# Nanobody substitutions against Desulfurispirillum indicum acylphosphatase

The target was acylphosphatase from Desulfurispirillum indicum: MQTLCYIVRGKVQGVGFRYFVHGVAQAMGIAGTVENLPDGSVRIYACLDEADQATFKARVAAGPPLSRVDEIEERKVQAHAFEGFRIVG

The starting nanobody, numbered sequentially along its chain: QVQLQESGGGLVQAGGSLRLSCAASGRTSSIFLMGWFRQAPGKEREFVAAILTVEDIPYDADSVKGRFAISRDNAKNTVYLQMNSLKPEDTAVYYCAAIAKGRFSRLARGYDYWGQGTQVTVSS

Structure prediction before any mutation:
């Protein structure tokens, strides 16, 4: 179980993207957060087993119908415990 | 190390079809995303399509949507670009590209490995 930070860039704000990510996370049993950033990107913190990381990225990259995901940057961050998956901004 | 080899390019009349292939060799188990870029003379490389090696999820550029289809043969580590209803503006060198790191990108700078390219020429 690792904590990962994803920065998602593209047409990803104002298109239901955070709600979409919340749904993906709930379906996969993933705890963490999703947040709009001032530069137009979306930041995701997620607690994932290594086996789920590629699948999570794949589903996030698909996005909701009005979105376009151009890039997803990923980095490992210090372990953190989250209660469920929440939209925090 | 991953090596990419394109094939299937050539000359075709407008309205025709071509199928490009890209075979990956080397450390192919590390590949996360494979796809195609194209570069016309005097232009920057542009994203065409990509497919995730997990769940075979395709991503297409708007300029080719409905005309091109990317697919993958998991057993052969090969991706295909089916190109239908070709137009003269599709004339370009087509490059296969791959990402081995845990990153998704539609941008050329995001790709770790590149093939040598295959010429596609669409005559009017």

All structures and binding effects described here were computed, not measured.

## The CDR loops at the target's helix and strand

The first variant carried G102S in CDR3, where the glycine backbone had hydrogen-bonded to target K57. The modelled complex appeared far less stable than the reference, which was the starting design. No reliable pose emerged. Glycine permits tight approaches and unusual backbone angles, and this position may need one or both.

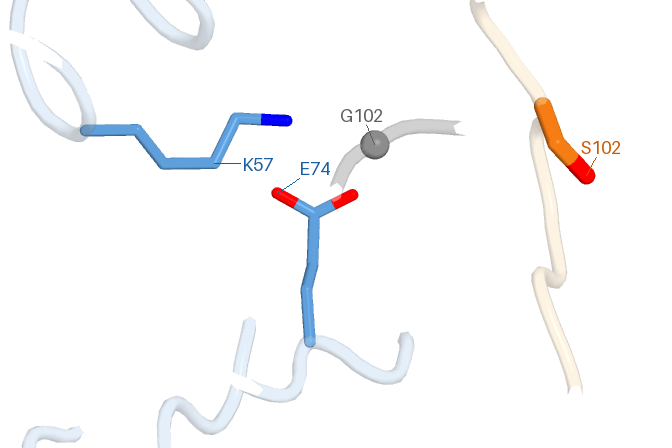
G102S overlaid on the reference pose near target K57 and E74, with the old side chain gray, the new one orange and target residues blue. Dashes in these pictures mark polar contacts in a single prediction; some don't hold up in repeat predictions, and the text doesn't count them.

I57L and G102E changed a CDR2 isoleucine that had rested on target A58, along with the same glycine. The prediction read as a probable loss in affinity. The binder could not be placed with confidence. Losing glycine could account for this, leaving the effect of leucine unknown.

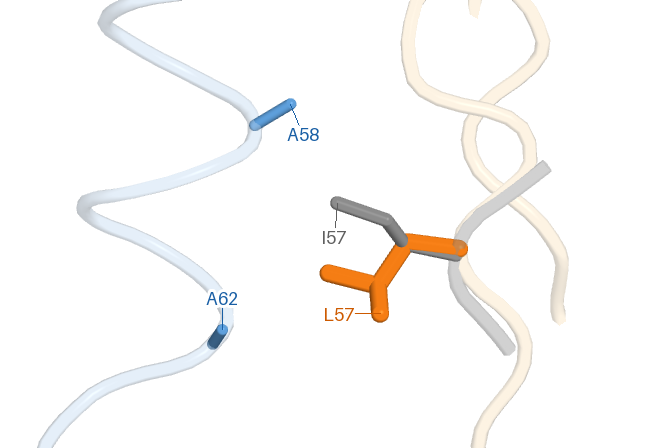
I57L overlaid on the reference pose near target A58 and A62.

E55D and Y59G both lay in CDR2. Binder E55 had formed a salt bridge with target R59, while Y59 had covered target A61 and A62 and hydrogen-bonded to the backbone of A58 and A62. The pair rendered the binder much less sticky in the model. Its pose was uncertain. Aspartate has a shorter reach and glycine makes a backbone more flexible, so either could have contributed.

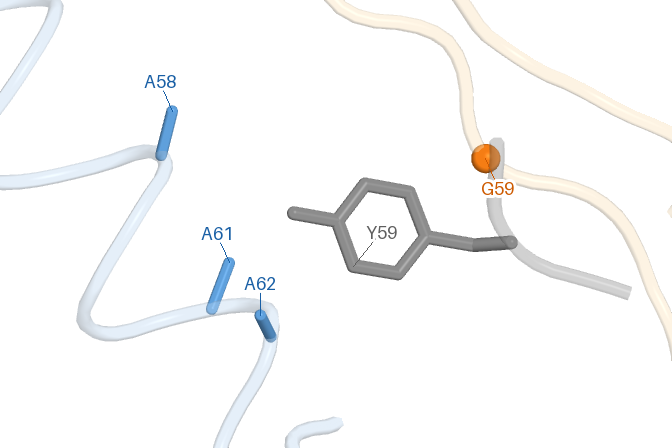
Y59G beside target A58, A61 and A62.

E55V replaced that salt-bridging glutamate, and F104D replaced a CDR3 ring that had lain against target A61 and the strand from V69 to I72. The predicted complex appeared far less stable than the reference. No dependable contacts could be read. Valine cannot pair with a charge, and aspartate would probably fit poorly beside the acidic target residues D70 and E71.

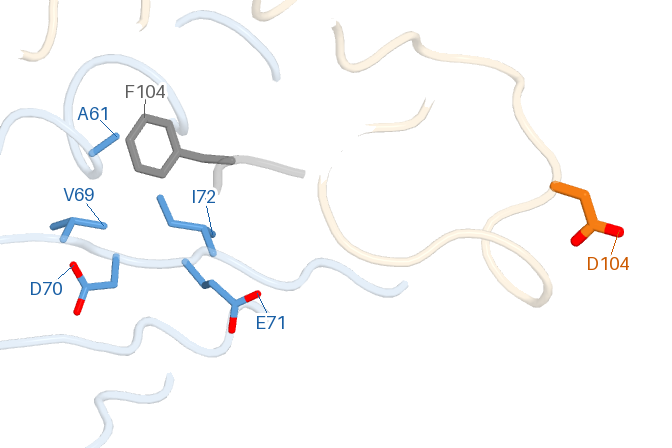
F104D overlaid on the reference pose near target A61, V69, D70, E71 and I72.

E55S and G102D altered the binder's links to target R59 and K57, respectively. The computed outcome was probably a large loss in affinity. The binding geometry was unresolved. An acid near a lysine might seem attractive, but the original bond came from the glycine's backbone, and serine also gave up the charge at position 55.

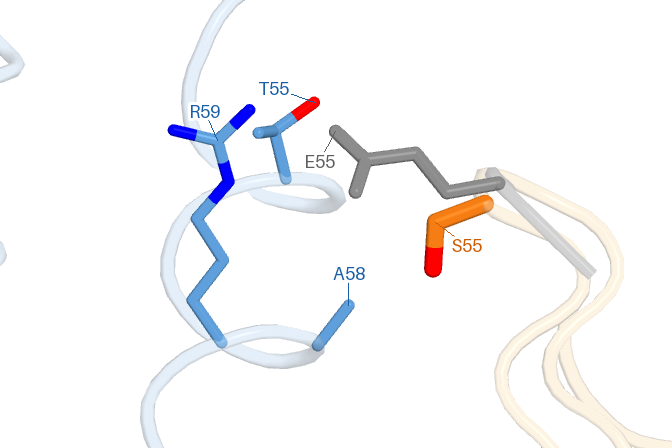
E55S overlaid on the reference pose near target T55, A58 and R59.

F32Q changed a CDR1 ring that had leaned on target A54 and K57, and came with E55D and G102K at the same two polar links. The trio left the binder less sticky in the prediction. With no trustworthy pose and several contacts altered at once, the cause could not be assigned.

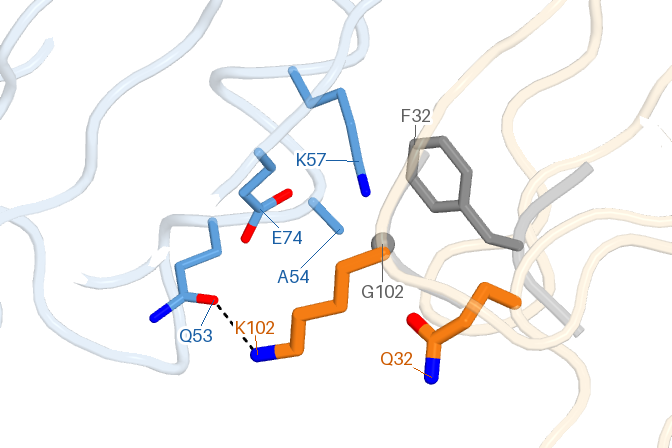
G102K and F32Q beside target Q53, A54, K57 and E74.

## CDR3 along the acidic strand

R103D replaced an arginine that had only grazed target K57 and I72. The modelled complex appeared less stable than the reference. Its pose was unreliable, and such faint original contacts explained little. The charge reversal may have been unfavorable near target E71 and E73.

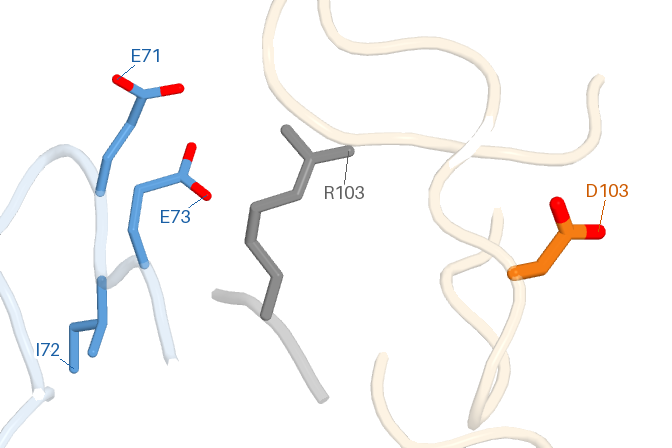
R103D overlaid on the reference pose near target E71, I72 and E73.

F104V and L107V shortened two nonpolar side chains. Binder F104 had spanned helix and strand, pairing its backbone with target I72, and L107 had touched target E71. The prediction pointed to a large loss in affinity. No convincing pose was found. Valine remains hydrophobic but probably covers too little surface at one or both sites.

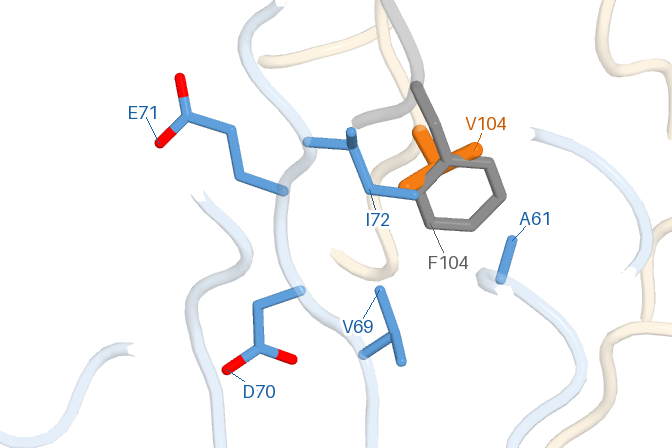
F104V beside target A61, V69, D70, E71 and I72.

R103L and S105N changed the lightly engaged arginine and a serine that had brushed target D70 and E71. They made the binder less sticky in the model. The new contacts were uncertain. As with R103D, a positive charge near the acidic strand was gone, although S105N may also have mattered.

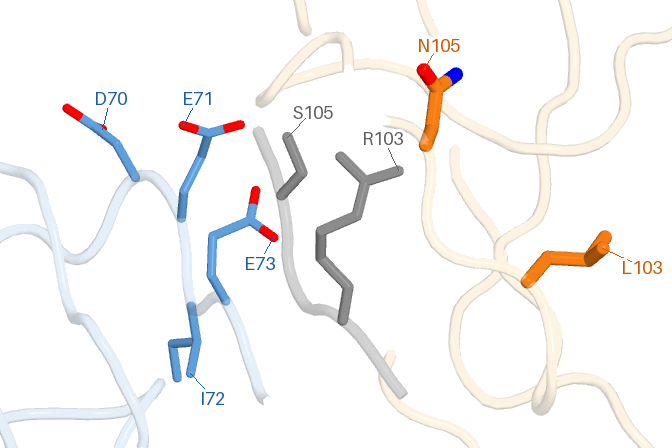
R103L and S105N overlaid on the reference pose near target D70, E71, I72 and E73.

R106N replaced an arginine that had lain along target R68 and D70, hydrogen-bonded to the backbone of V69 and paired its own backbone with D70. The computed complex appeared less stable than the reference. It had no well-defined pose. Asparagine can form hydrogen bonds, but probably lacked the reach and charge suited to this site.

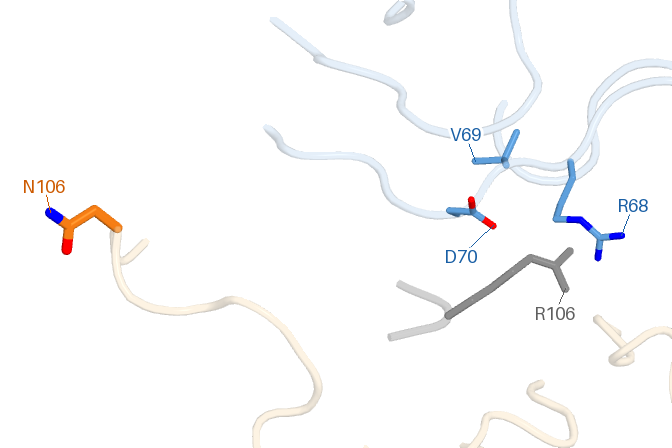
R106N overlaid on the reference pose near target R68, V69 and D70.

G102W and R103N changed the glycine bonded to target K57 and the neighboring arginine. The model suggested a large loss in affinity. The binder's placement was doubtful. Each position had already fared poorly when changed alone, so loop geometry and charge could both have been involved.

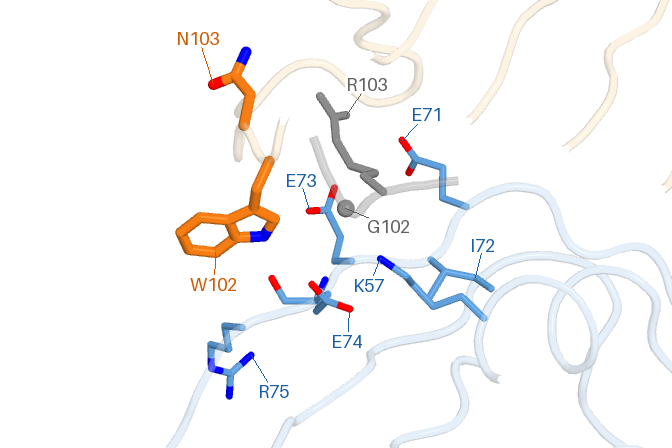
G102W and R103N overlaid on the reference pose near target K57, E71, I72, E73, E74 and R75.

## CDR1 against the helix

F32L replaced the ring resting on target A54 and K57. It rendered the binder less sticky in the prediction. No firm pose was obtained. Because leucine is also nonpolar, the broad, flat shape of phenylalanine may have mattered here.

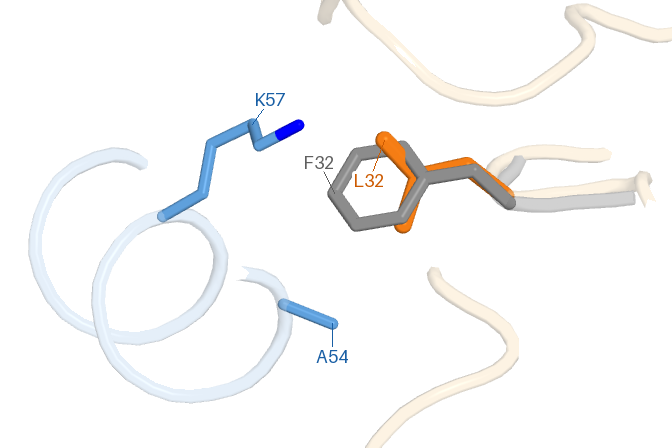
F32L beside target A54 and K57.

## CDR2 and position 107 of CDR3

D56G changed a CDR2 residue with no lasting target contact, and L107Y changed the leucine touching target E71. The modelled complex appeared more stable, and this variant became the reference. Y107 reached both target D70 and E71, and binder R106 gained a salt bridge with D70, while G56 stayed off the target. The ring may have covered the strand better, but glycine could also have helped by relaxing CDR2 or removing a negative charge.

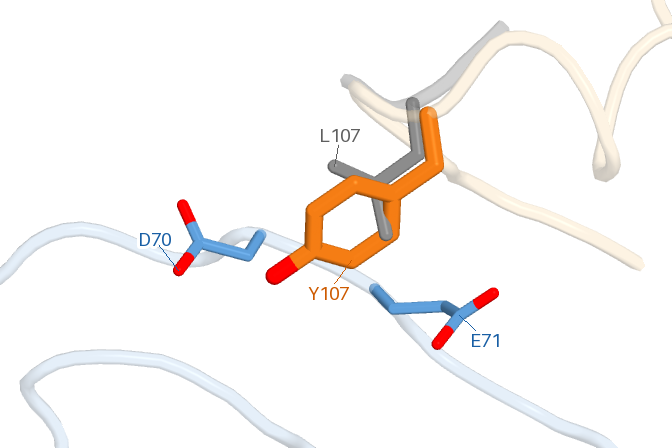
L107Y beside target D70 and E71.

Y59V replaced the tyrosine that, in the new reference, had lain on target A61 and A62 and hydrogen-bonded to the backbone of A62. The prediction was a probable gain in affinity, so V59 was carried forward. Valine made no persistent target contact, and the contacts therefore did not explain the gain. Tyrosine was evidently dispensable in this background.

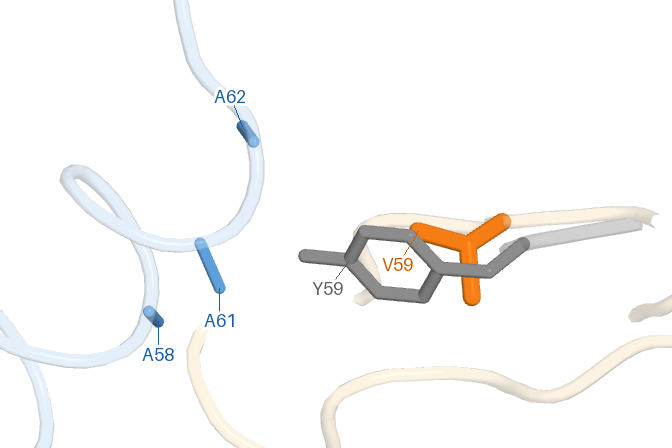
Y59V beside target A58, A61 and A62.

L52A trimmed a CDR2 leucine resting on target A58, and Y107G removed the ring over target D70 and E71. Together they rendered the binder much less sticky in the model. The pose was no longer dependable. Glycine probably cost strand coverage and loosened CDR3, though alanine's share was not isolated.

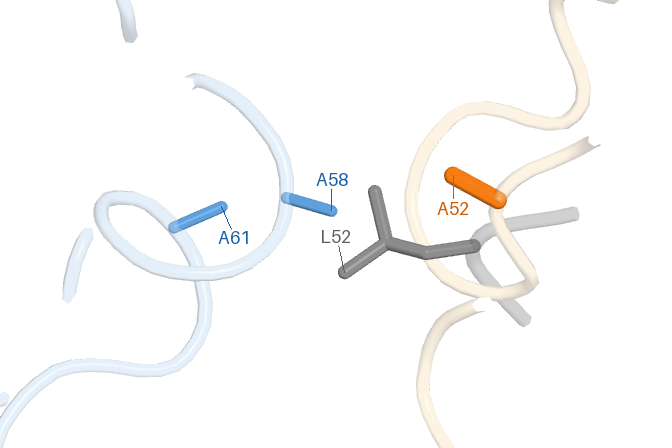
L52A beside target A58 and A61.

L52S, on its own, changed the same leucine against target A58. The computed complex appeared about as stable as the reference, which was kept. Serine only skimmed A58, but binder E55 shifted its packing from target R59 to A58, and binder I57 came against R59. These neighbors may have compensated. The tolerance for a small residue here also made Y107G the likelier cause of the preceding loss.

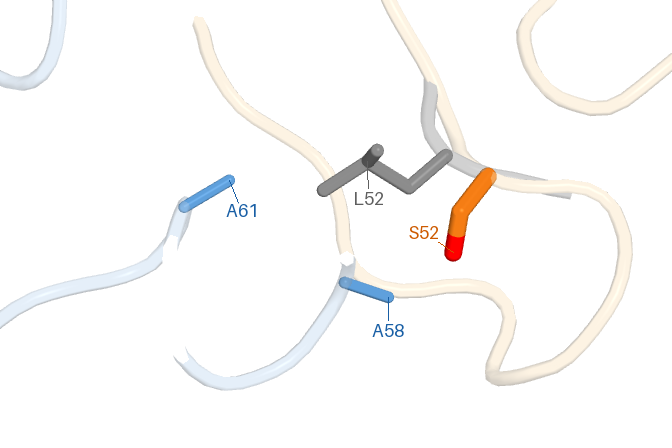
L52S beside target A58 and A61.

L52S was then combined with T53W and V59Y. In the reference, L52 had touched target A58, while neither T53 nor V59 had held a stable contact. The model indicated a probable large gain in affinity, and all three substitutions entered the reference.

The restored Y59 covered target A61 and A62 and hydrogen-bonded to the backbone of A58, while S52 again only skimmed A58. Binder E55 gained a hydrogen bond to target T55, the packing shifts of E55 and I57 recurred, and binder V54 withdrew from target A54 and T55. W53 made no lasting target contact, so any effect was probably indirect, perhaps through the shape of CDR2. Since L52S alone had been neutral and valine had previously outperformed tyrosine, the gain may have depended on W53 or on the combination.

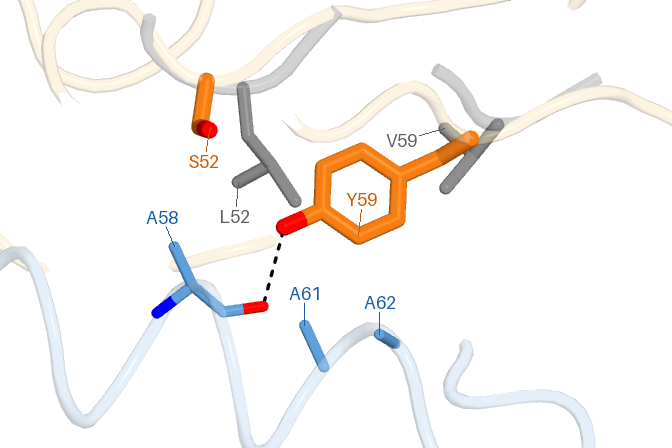
V59Y and L52S beside target A58, A61 and A62.

Y107F removed the hydroxyl from the ring lying on target D70 and E71. It left the binder no more or less sticky in the prediction, and the reference kept Y107. Phenylalanine touched the same residues, suggesting that the hydroxyl contributed little.

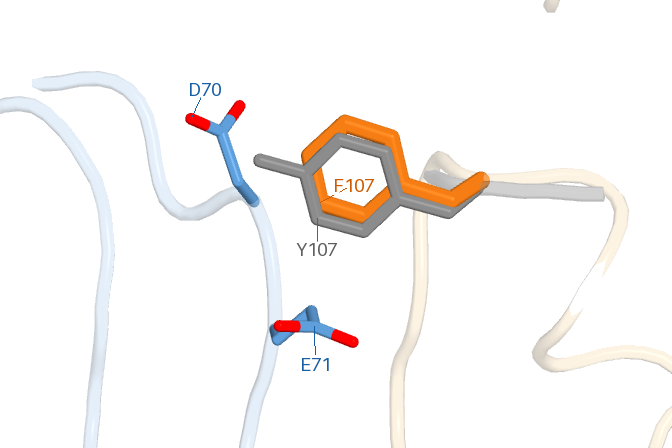
Y107F beside target D70 and E71.

## The interface as a whole

The best design carried L52S, T53W, D56G and L107Y, with position 59 back to tyrosine. It was predicted to bind far better than the starting nanobody, with a confidently modelled interface.

Its sequence: QVQLQESGGGLVQAGGSLRLSCAASGRTSSIFLMGWFRQAPGKEREFVAAISWVEGIPYDADSVKGRFAISRDNAKNTVYLQMNSLKPEDTAVYYCAAIAKGRFSRYARGYDYWGQGTQVTVSS

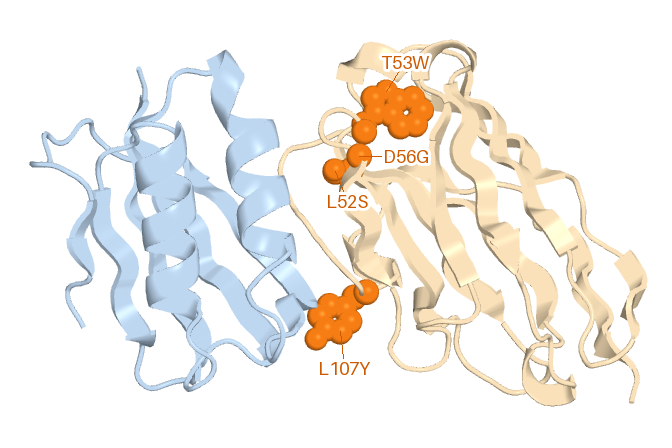
The whole final complex, with the target pale blue, the binder pale orange and side chains that differ from the start as orange spheres.

Along the target's strand, the predictions favored a CDR3 with a broad ring at F104, arginine at 106 and an aromatic residue at 107, either tyrosine or phenylalanine. The backbones of F104 and R106 paired with target I72 and D70. Positive charge seemed to suit this acidic surface: binder R109 formed a salt bridge with target E71, though it was never varied, and R103 was worth keeping despite its faint contacts.

On the helix, the predictions favored glycine at 102 beside target K57 and phenylalanine at 32 over target A54, K57 and A58. Binder E55 paired with target R59 and T55, with I57 packed alongside, although neither was varied alone. Position 52 tolerated serine, and the preference at 59 seemed to depend on the rest of CDR2, with tyrosine accompanying S52 and W53 in the best design.

The models argued against any side chain tried at 102, smaller residues at 32 or 106, and loss of the charge at 103. On the less direct evidence of combined substitutions, they also discouraged replacing E55, shrinking F104 or making it acidic, and cutting back the side chain at 107.